# Mutating a minibinder against 2-amino-4-hydroxy-6-hydroxymethyldihydropteridine diphosphokinase

The target was 2-amino-4-hydroxy-6-hydroxymethyldihydropteridine diphosphokinase from Synechococcaceae.

Target sequence: MEPTCSTGSALAIGLGANLPSAAGGPCETLVAVRPRLESLLHIWAAEPCVLHWSPLVRSAPVGGPPGQPDYINAAVVVEVSRTPSHSAALELLHGLQQLELVFGRQRLEHWGPRSLDLDLLWWGDLTIEEPALQLPHPRWHQRAFVLAPLLAIERRSPFQAPRGYPPLTALMEATQERPPRPLLPQSHGWLAGSSATKDHQAN

Starting binder sequence: SPELRAAIERFTRHLRRFLPGDAELDDAGRLALEANDAGDAEGLRRQYRRFDRVVDRAEEFFTDPEDRIQLFILFIEA

A model of the two together, with the target as the first chain:
Amino acid sequence: MEPTCSTGSALAIGLGANLPSAAGGPCETLVAVRPRLESLLHIWAAEPCVLHWSPLVRSAPVGGPPGQPDYINAAVVVEVSRTPSHSAALELLHGLQQLELVFGRQRLEHWGPRSLDLDLLWWGDLTIEEPALQLPHPRWHQRAFVLAPLLAIERRSPFQAPRGYPPLTALMEATQERPPRPLLPQSHGWLAGSSATKDHQAN
Amino acid sequence: SPELRAAIERFTRHLRRFLPGDAELDDAGRLALEANDAGDAEGLRRQYRRFDRVVDRAEEFFTDPEDRIQLFILFIEA
């Protein structure tokens, strides 16, 4: 072990949308939620953190009825100085669930299913196995629409995934799934890359 | 954008290994470069949709699991 930070850890959140929301289609939904998620993370982290955003990716639904709309997915990896803990993970989960409800409540009622999914994937090596929350997310390593955004982040800004798993490229191979297609970034108002939530001295 | 132009060129070059002489690939590649040079975002999106079909055909000829991952990497660069 070669610690240069005794408390810092990487936290990963997956984002997904496929049904319309009040913001529009799935791309517009993810663009609209991003600043709200950044605010949530800023408040939750209590200290400046660095966010690494993937591009948006598109994948066809797998195993569902024909004619389903494509999914739009992304990921964010957060460099967090806050020590991983069960209570802090539950706080974040609660915030993510509230944000999902905001976008779900803005949709037509008969559309029922989620217009936005925000999944807490992992936080350092923290292990939680409870009905309300499992970390690492039990399927984070099994789906190309989760792994591909993470791989895109890793190529630009290396991070530490949970111990005990193969590298992301090996996990991708093991899924036997077709990787999703990236979207053209300038057409959606979504910018992949890194940003910091320092002291909020700049507005 | 010079960076996007180069990414499109690498992407189409990679696909030509699997689909030599494919007319839709050549057309989509050329039109994507033209749209990029002209700042035509809608034209570029049209060629991106054509690239989806081309990738589907090329995947039939991949002999190495890493071909799929390499294609994804090149795609995110474009």

All structures and outcomes here came from computation, and none was measured in an experiment.

## Trial 1: Alanine in place of Arg68

With alanine in place of Arg68 in helix 4, the binder came out ahead of the starting design in the prediction and became the incumbent. Both side chains rested against the target's Pro179, so the contacts did not explain the gain. Shedding a positive charge near an arginine-rich target loop may have helped.

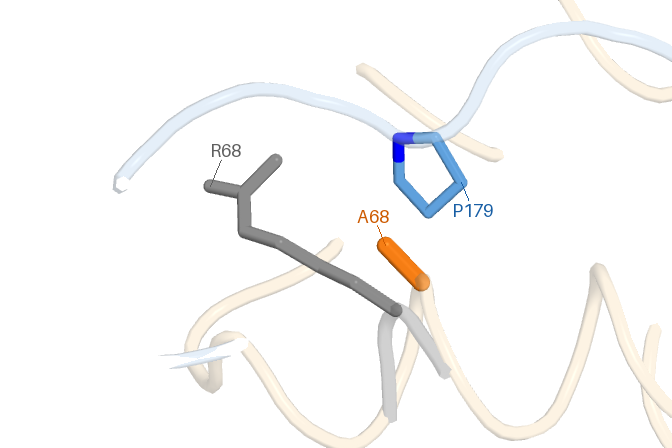
Alanine in place of Arg68 beside Pro179, with the old side chain in gray, the new one in orange and the target in blue. In every panel, a dashed line is a polar contact in that particular model; the text counts only contacts that most of the models share.

## Trial 2: Tryptophan in place of Asp56, tyrosine in place of Glu59

Tryptophan in place of Asp56 and tyrosine in place of Glu59, both in helix 3, made the design far less likely to bind, by the model. Both acids had formed salt bridges with the target's Arg181, and Glu59 another with its Arg178. The variant could not be placed reliably on the target. Losing the charge pairs was a plausible cause, though neither mutation could be blamed alone.

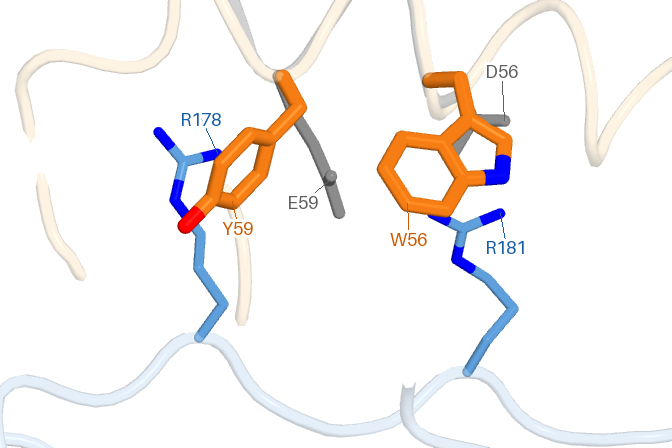
Tryptophan in place of Asp56 and tyrosine in place of Glu59, laid onto the incumbent's pose beside the target's Arg178 and Arg181.

## Trial 3: Isoleucine in place of Phe62

Isoleucine in place of Phe62, in a binder loop, outperformed the incumbent in silico by a wide margin and was kept. Phenylalanine had made no lasting contact with the target. Isoleucine just grazed the target's Arg178, while the binder's Ile73 picked up a contact with the target's Arg155. These were modest changes for so large a gain, but the smaller side chain may have let the binder seat better.

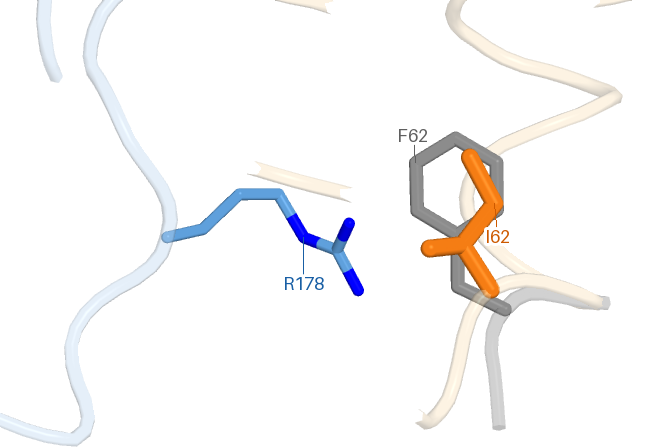
Isoleucine in place of Phe62, with the target's Arg178.

## Trial 4: Threonine in place of Ile62

Threonine in place of Ile62 came out far behind in the prediction, so isoleucine stayed. The glancing contact with the target's Arg178 remained, but the binder's Phe72 lost touch with the target's Val57 and Ala152, while binder Phe11 reached target Leu184. Threonine branches like isoleucine but is smaller and polar, which suggested that greasy bulk of a suitable size here helped position helix 4.

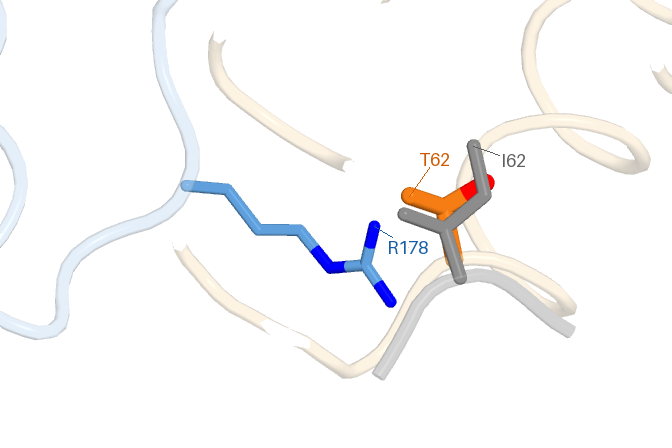
Threonine in place of Ile62, with the target's Arg178.

## Trial 5: Leucine in place of Tyr48

A variant with leucine in place of Tyr48, in helix 3, underperformed in silico and was dropped. Either residue lay against the target's Leu184. The broad aromatic ring probably covered that hydrophobic side chain better than leucine could.

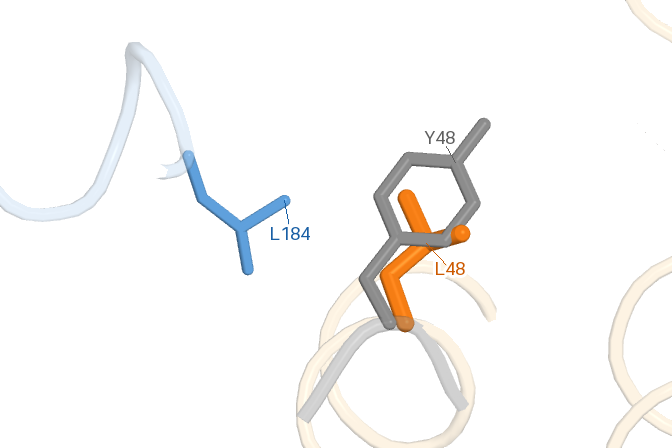
Leucine in place of Tyr48, with the target's Leu184.

## Trial 6: Alanine in place of Tyr48

Alanine in place of Tyr48 left the binder much less likely to bind, by the model, and tyrosine was retained. Alanine still met the target's Leu184. Elsewhere, binder Ile62 gained a backbone hydrogen bond to target Arg178, and binder Phe72 parted from target Ala152. Tyrosine, leucine and alanine thus ranked in order of size, consistent with a need for buried surface here.

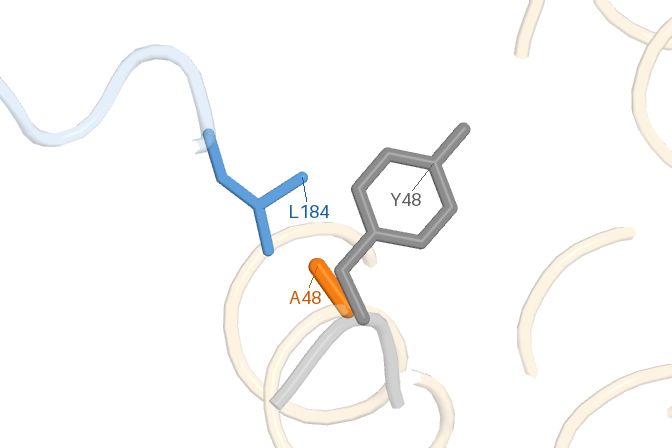
Alanine in place of Tyr48, with the target's Leu184.

## Trial 7: Valine in place of Phe72

With valine in place of Phe72 in helix 4, the design fell far behind in the prediction. The ring had nestled among the target's Val57, Ala148, Leu151, Ala152, Pro179 and Pro182, whereas valine reached only Val57, Ala148 and Pro182.

The binder also shifted. Among other changes, its Asp52 lost a salt bridge to the target's Arg58, and its Arg10 approached the like-charged target Arg155. Valine was apparently too small to anchor the helix on this nonpolar patch.

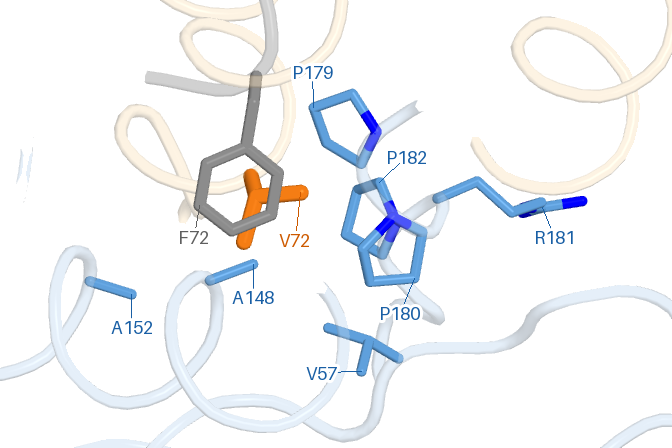
Valine in place of Phe72, among the target's Val57, Ala148, Ala152 and Pro179 through Pro182.

## Trial 8: Glutamate in place of Arg45, tyrosine in place of Glu77

Pairing glutamate in place of Arg45 (helix 3) with tyrosine in place of Glu77 (helix 4) gave a variant that underperformed heavily in silico. Arg45 had lacked a consistent target partner, and its replacement leaned on the target's Pro185. Tyr77 lay against the target's Arg155, where Glu77 had formed a salt bridge. Giving up that charge pair may have been costly, but the mutations were not tested apart.

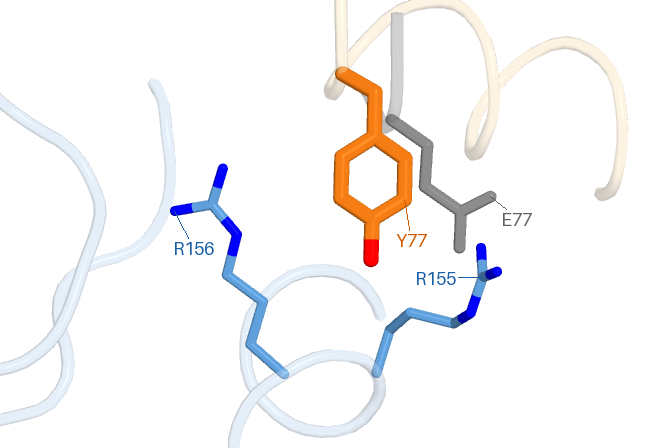
Tyrosine in place of Glu77, with the target's Arg155 and Arg156.

## Trial 9: Glycine in place of Val55

By the model, glycine in place of Val55 made the design far less likely to bind. Valine had pressed against the target's Arg181 from helix 3, and glycine hardly reached it. Glycine lacks a side chain and tends to destabilize helices, so both lost packing and a looser backbone could have contributed.

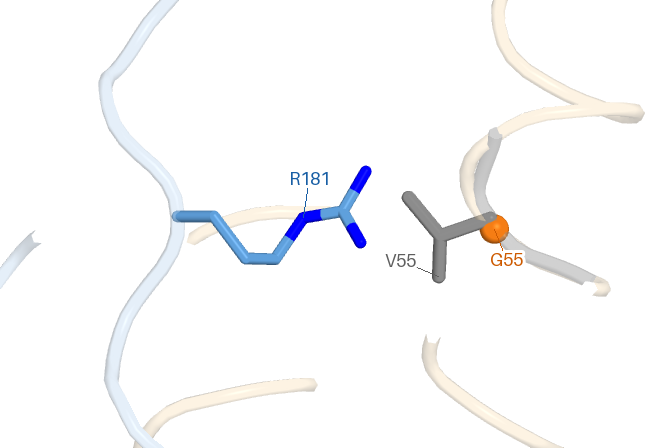
Glycine in place of Val55, with the target's Arg181.

## Trial 10: Tyrosine in place of Phe72

Tyrosine in place of Phe72 came out behind in the prediction, and the incumbent stood. Tyrosine made a hydrogen bond to the backbone of the target's Ala148 and kept much of the ring's packing, but lost the target's Val57 and Ala152. Accommodating the hydroxyl seemed to cost more in nonpolar fit than the new bond returned.

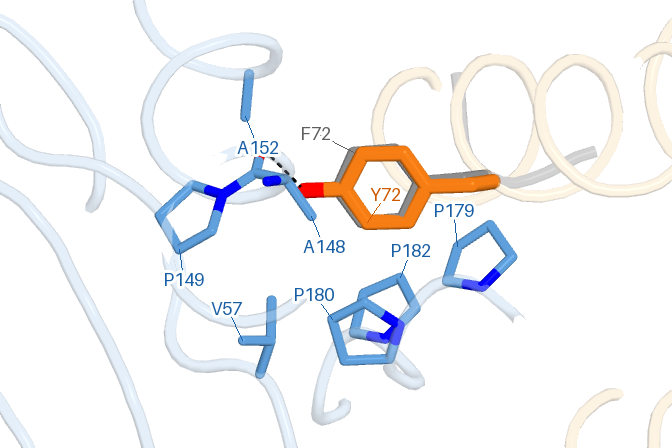
Tyrosine in place of Phe72, with target residues including Val57, Ala148, Ala152, Pro179 and Pro182.

## Trial 11: Methionine in place of Phe75, leucine in place of Ala78

Methionine in place of Phe75 in helix 4, together with leucine in place of Ala78 at the binder's C-terminus, outperformed in silico, and both were carried forward. Methionine preserved the contacts with the target's Arg181 and Pro182 and extended to its Leu184. Leu78 also met Leu184, where alanine had made no stable contact. Fuller hydrophobic cover of that target leucine was a likely reason, though the credit could not be divided.

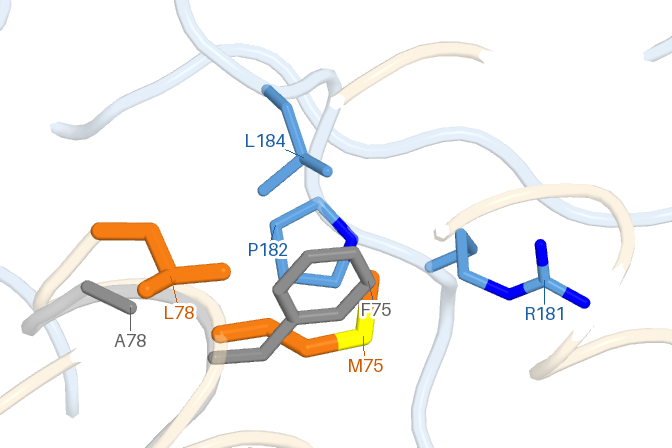
Methionine in place of Phe75 and leucine in place of Ala78, with the target's Arg181, Pro182 and Leu184.

## Trial 12: Arginine in place of Glu66

Arginine in place of Glu66, in helix 4, finished about level with the new incumbent in the prediction and was not adopted. Glutamate had sat near another negative charge, the target's Glu173, and arginine rested against that residue instead. The apparent repulsion may have mattered little, perhaps because water screened it.

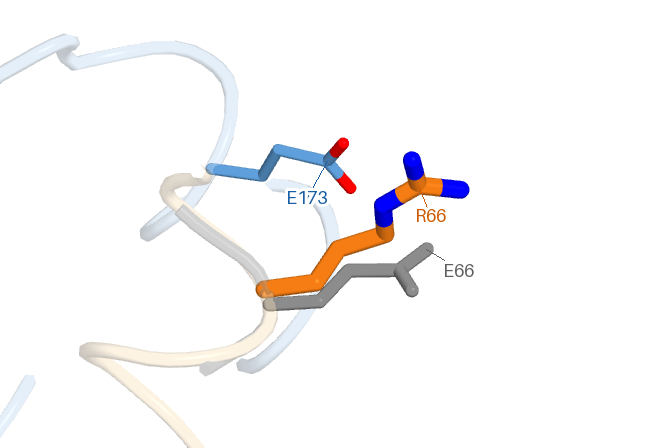
Arginine in place of Glu66, with the target's Glu173.

## Trial 13: Leucine in place of Ile62, arginine in place of Glu66

With leucine in place of Ile62 and arginine in place of Glu66, the design was about as likely to bind, by the model, so the incumbent remained. Arg66 again met the target's Glu173. Leucine only brushed the target's Arg178, without the backbone hydrogen bond that Ile62 made in the incumbent. Since Arg66 alone had been neutral, the loop seemed to accept either mid-sized aliphatic residue.

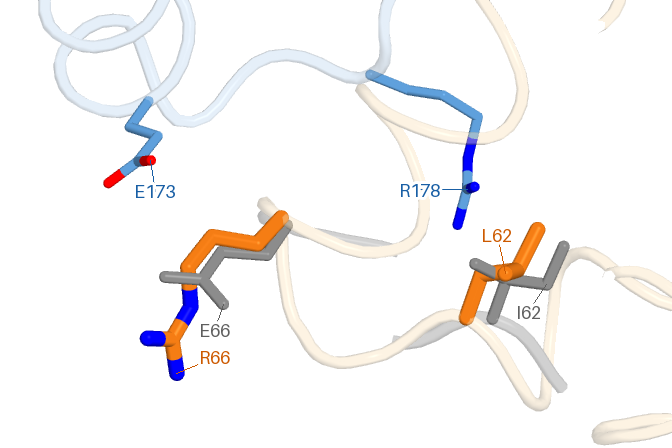
Leucine in place of Ile62 and arginine in place of Glu66, with the target's Glu173 and Arg178.

## Trial 14: Arginine in place of Glu66, serine in place of Ala68

Combining arginine in place of Glu66 with serine in place of Ala68 roughly matched the incumbent in silico, and neither was kept. Arg66 lay against the target's Glu173 as before. Serine retained alanine's contact with the target's Pro179 and added a hydrogen bond to its Arg178. That bond may simply have replaced one to water, for little net gain.

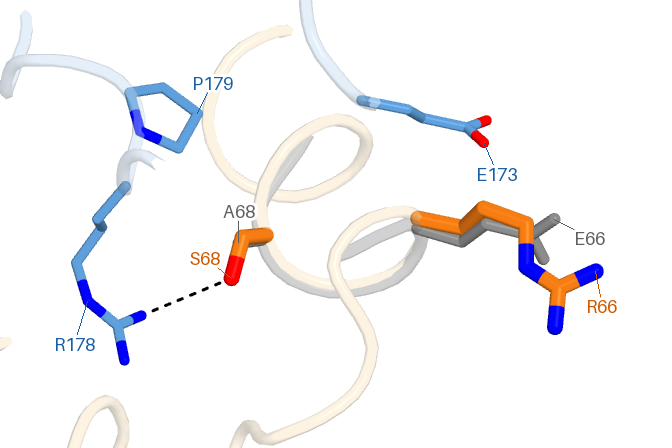
Arginine in place of Glu66 and serine in place of Ala68, with the target's Glu173, Arg178 and Pro179.

## Trial 15: Tryptophan in place of Glu59

Tryptophan in place of Glu59 came out far behind in the prediction. The ring spread over the target's Arg178, Pro180, Arg181 and Pro182, but the salt bridge to Arg181 was gone. The binder's Tyr48, Ile73 and Met75 also lost their respective contacts with the target's Leu184, Leu151 and Arg181. Extra local packing apparently could not repay the missing charge and the disturbance elsewhere.

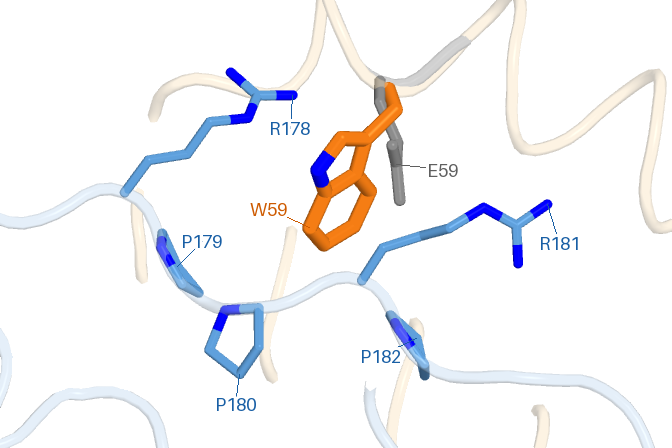
Tryptophan in place of Glu59, with the old binder laid onto the new pose beside the target's Arg178 through Pro182.

## The final design and what the predictions favored

The best design came from trial 11 and was far more likely to bind than the start, by the model. It carried isoleucine in place of Phe62, alanine in place of Arg68, methionine in place of Phe75 and leucine in place of Ala78.

Final binder sequence: SPELRAAIERFTRHLRRFLPGDAELDDAGRLALEANDAGDAEGLRRQYRRFDRVVDRAEEFITDPEDAIQLFILMIEL

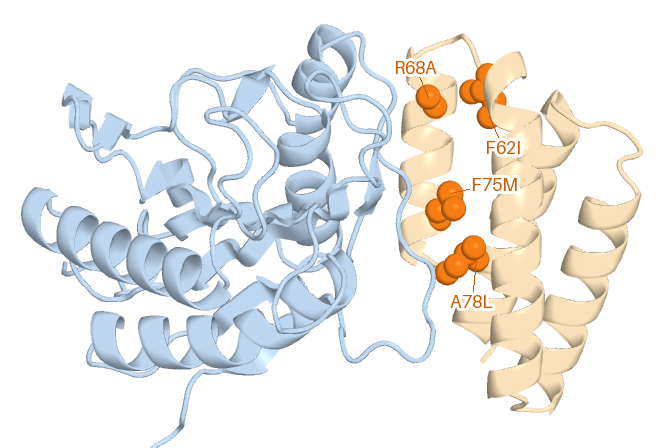
The final complex, with the target in pale blue, the binder in pale orange and side chains that differ from the start as orange spheres.

The predictions favored a hydrophobic face on binder helix 4, centered on phenylalanine at 72. Around it, Ile69, Ile73 and Ile76, which were never varied, met the target's Met172, Leu151 and Ala152. The target's Leu184 was best served by a large ring at binder position 48, together with the Met75 and Leu78 pair.

The target's arginines were best matched with acids. The binder's Asp52, Asp56 and Glu59 paired with Arg181, with Val55 packed alongside, and Glu77 paired with Arg155, although among these acids only Glu59 was tested alone. The model also preferred isoleucine or leucine at binder position 62 and a small residue at 68, and accepted either glutamate or arginine at 66.

The predictions argued against shrinking binder residues 48, 55 or 72, adding a hydroxyl at 72, placing phenylalanine or threonine at 62, and trading salt-bridging acids for aromatic rings.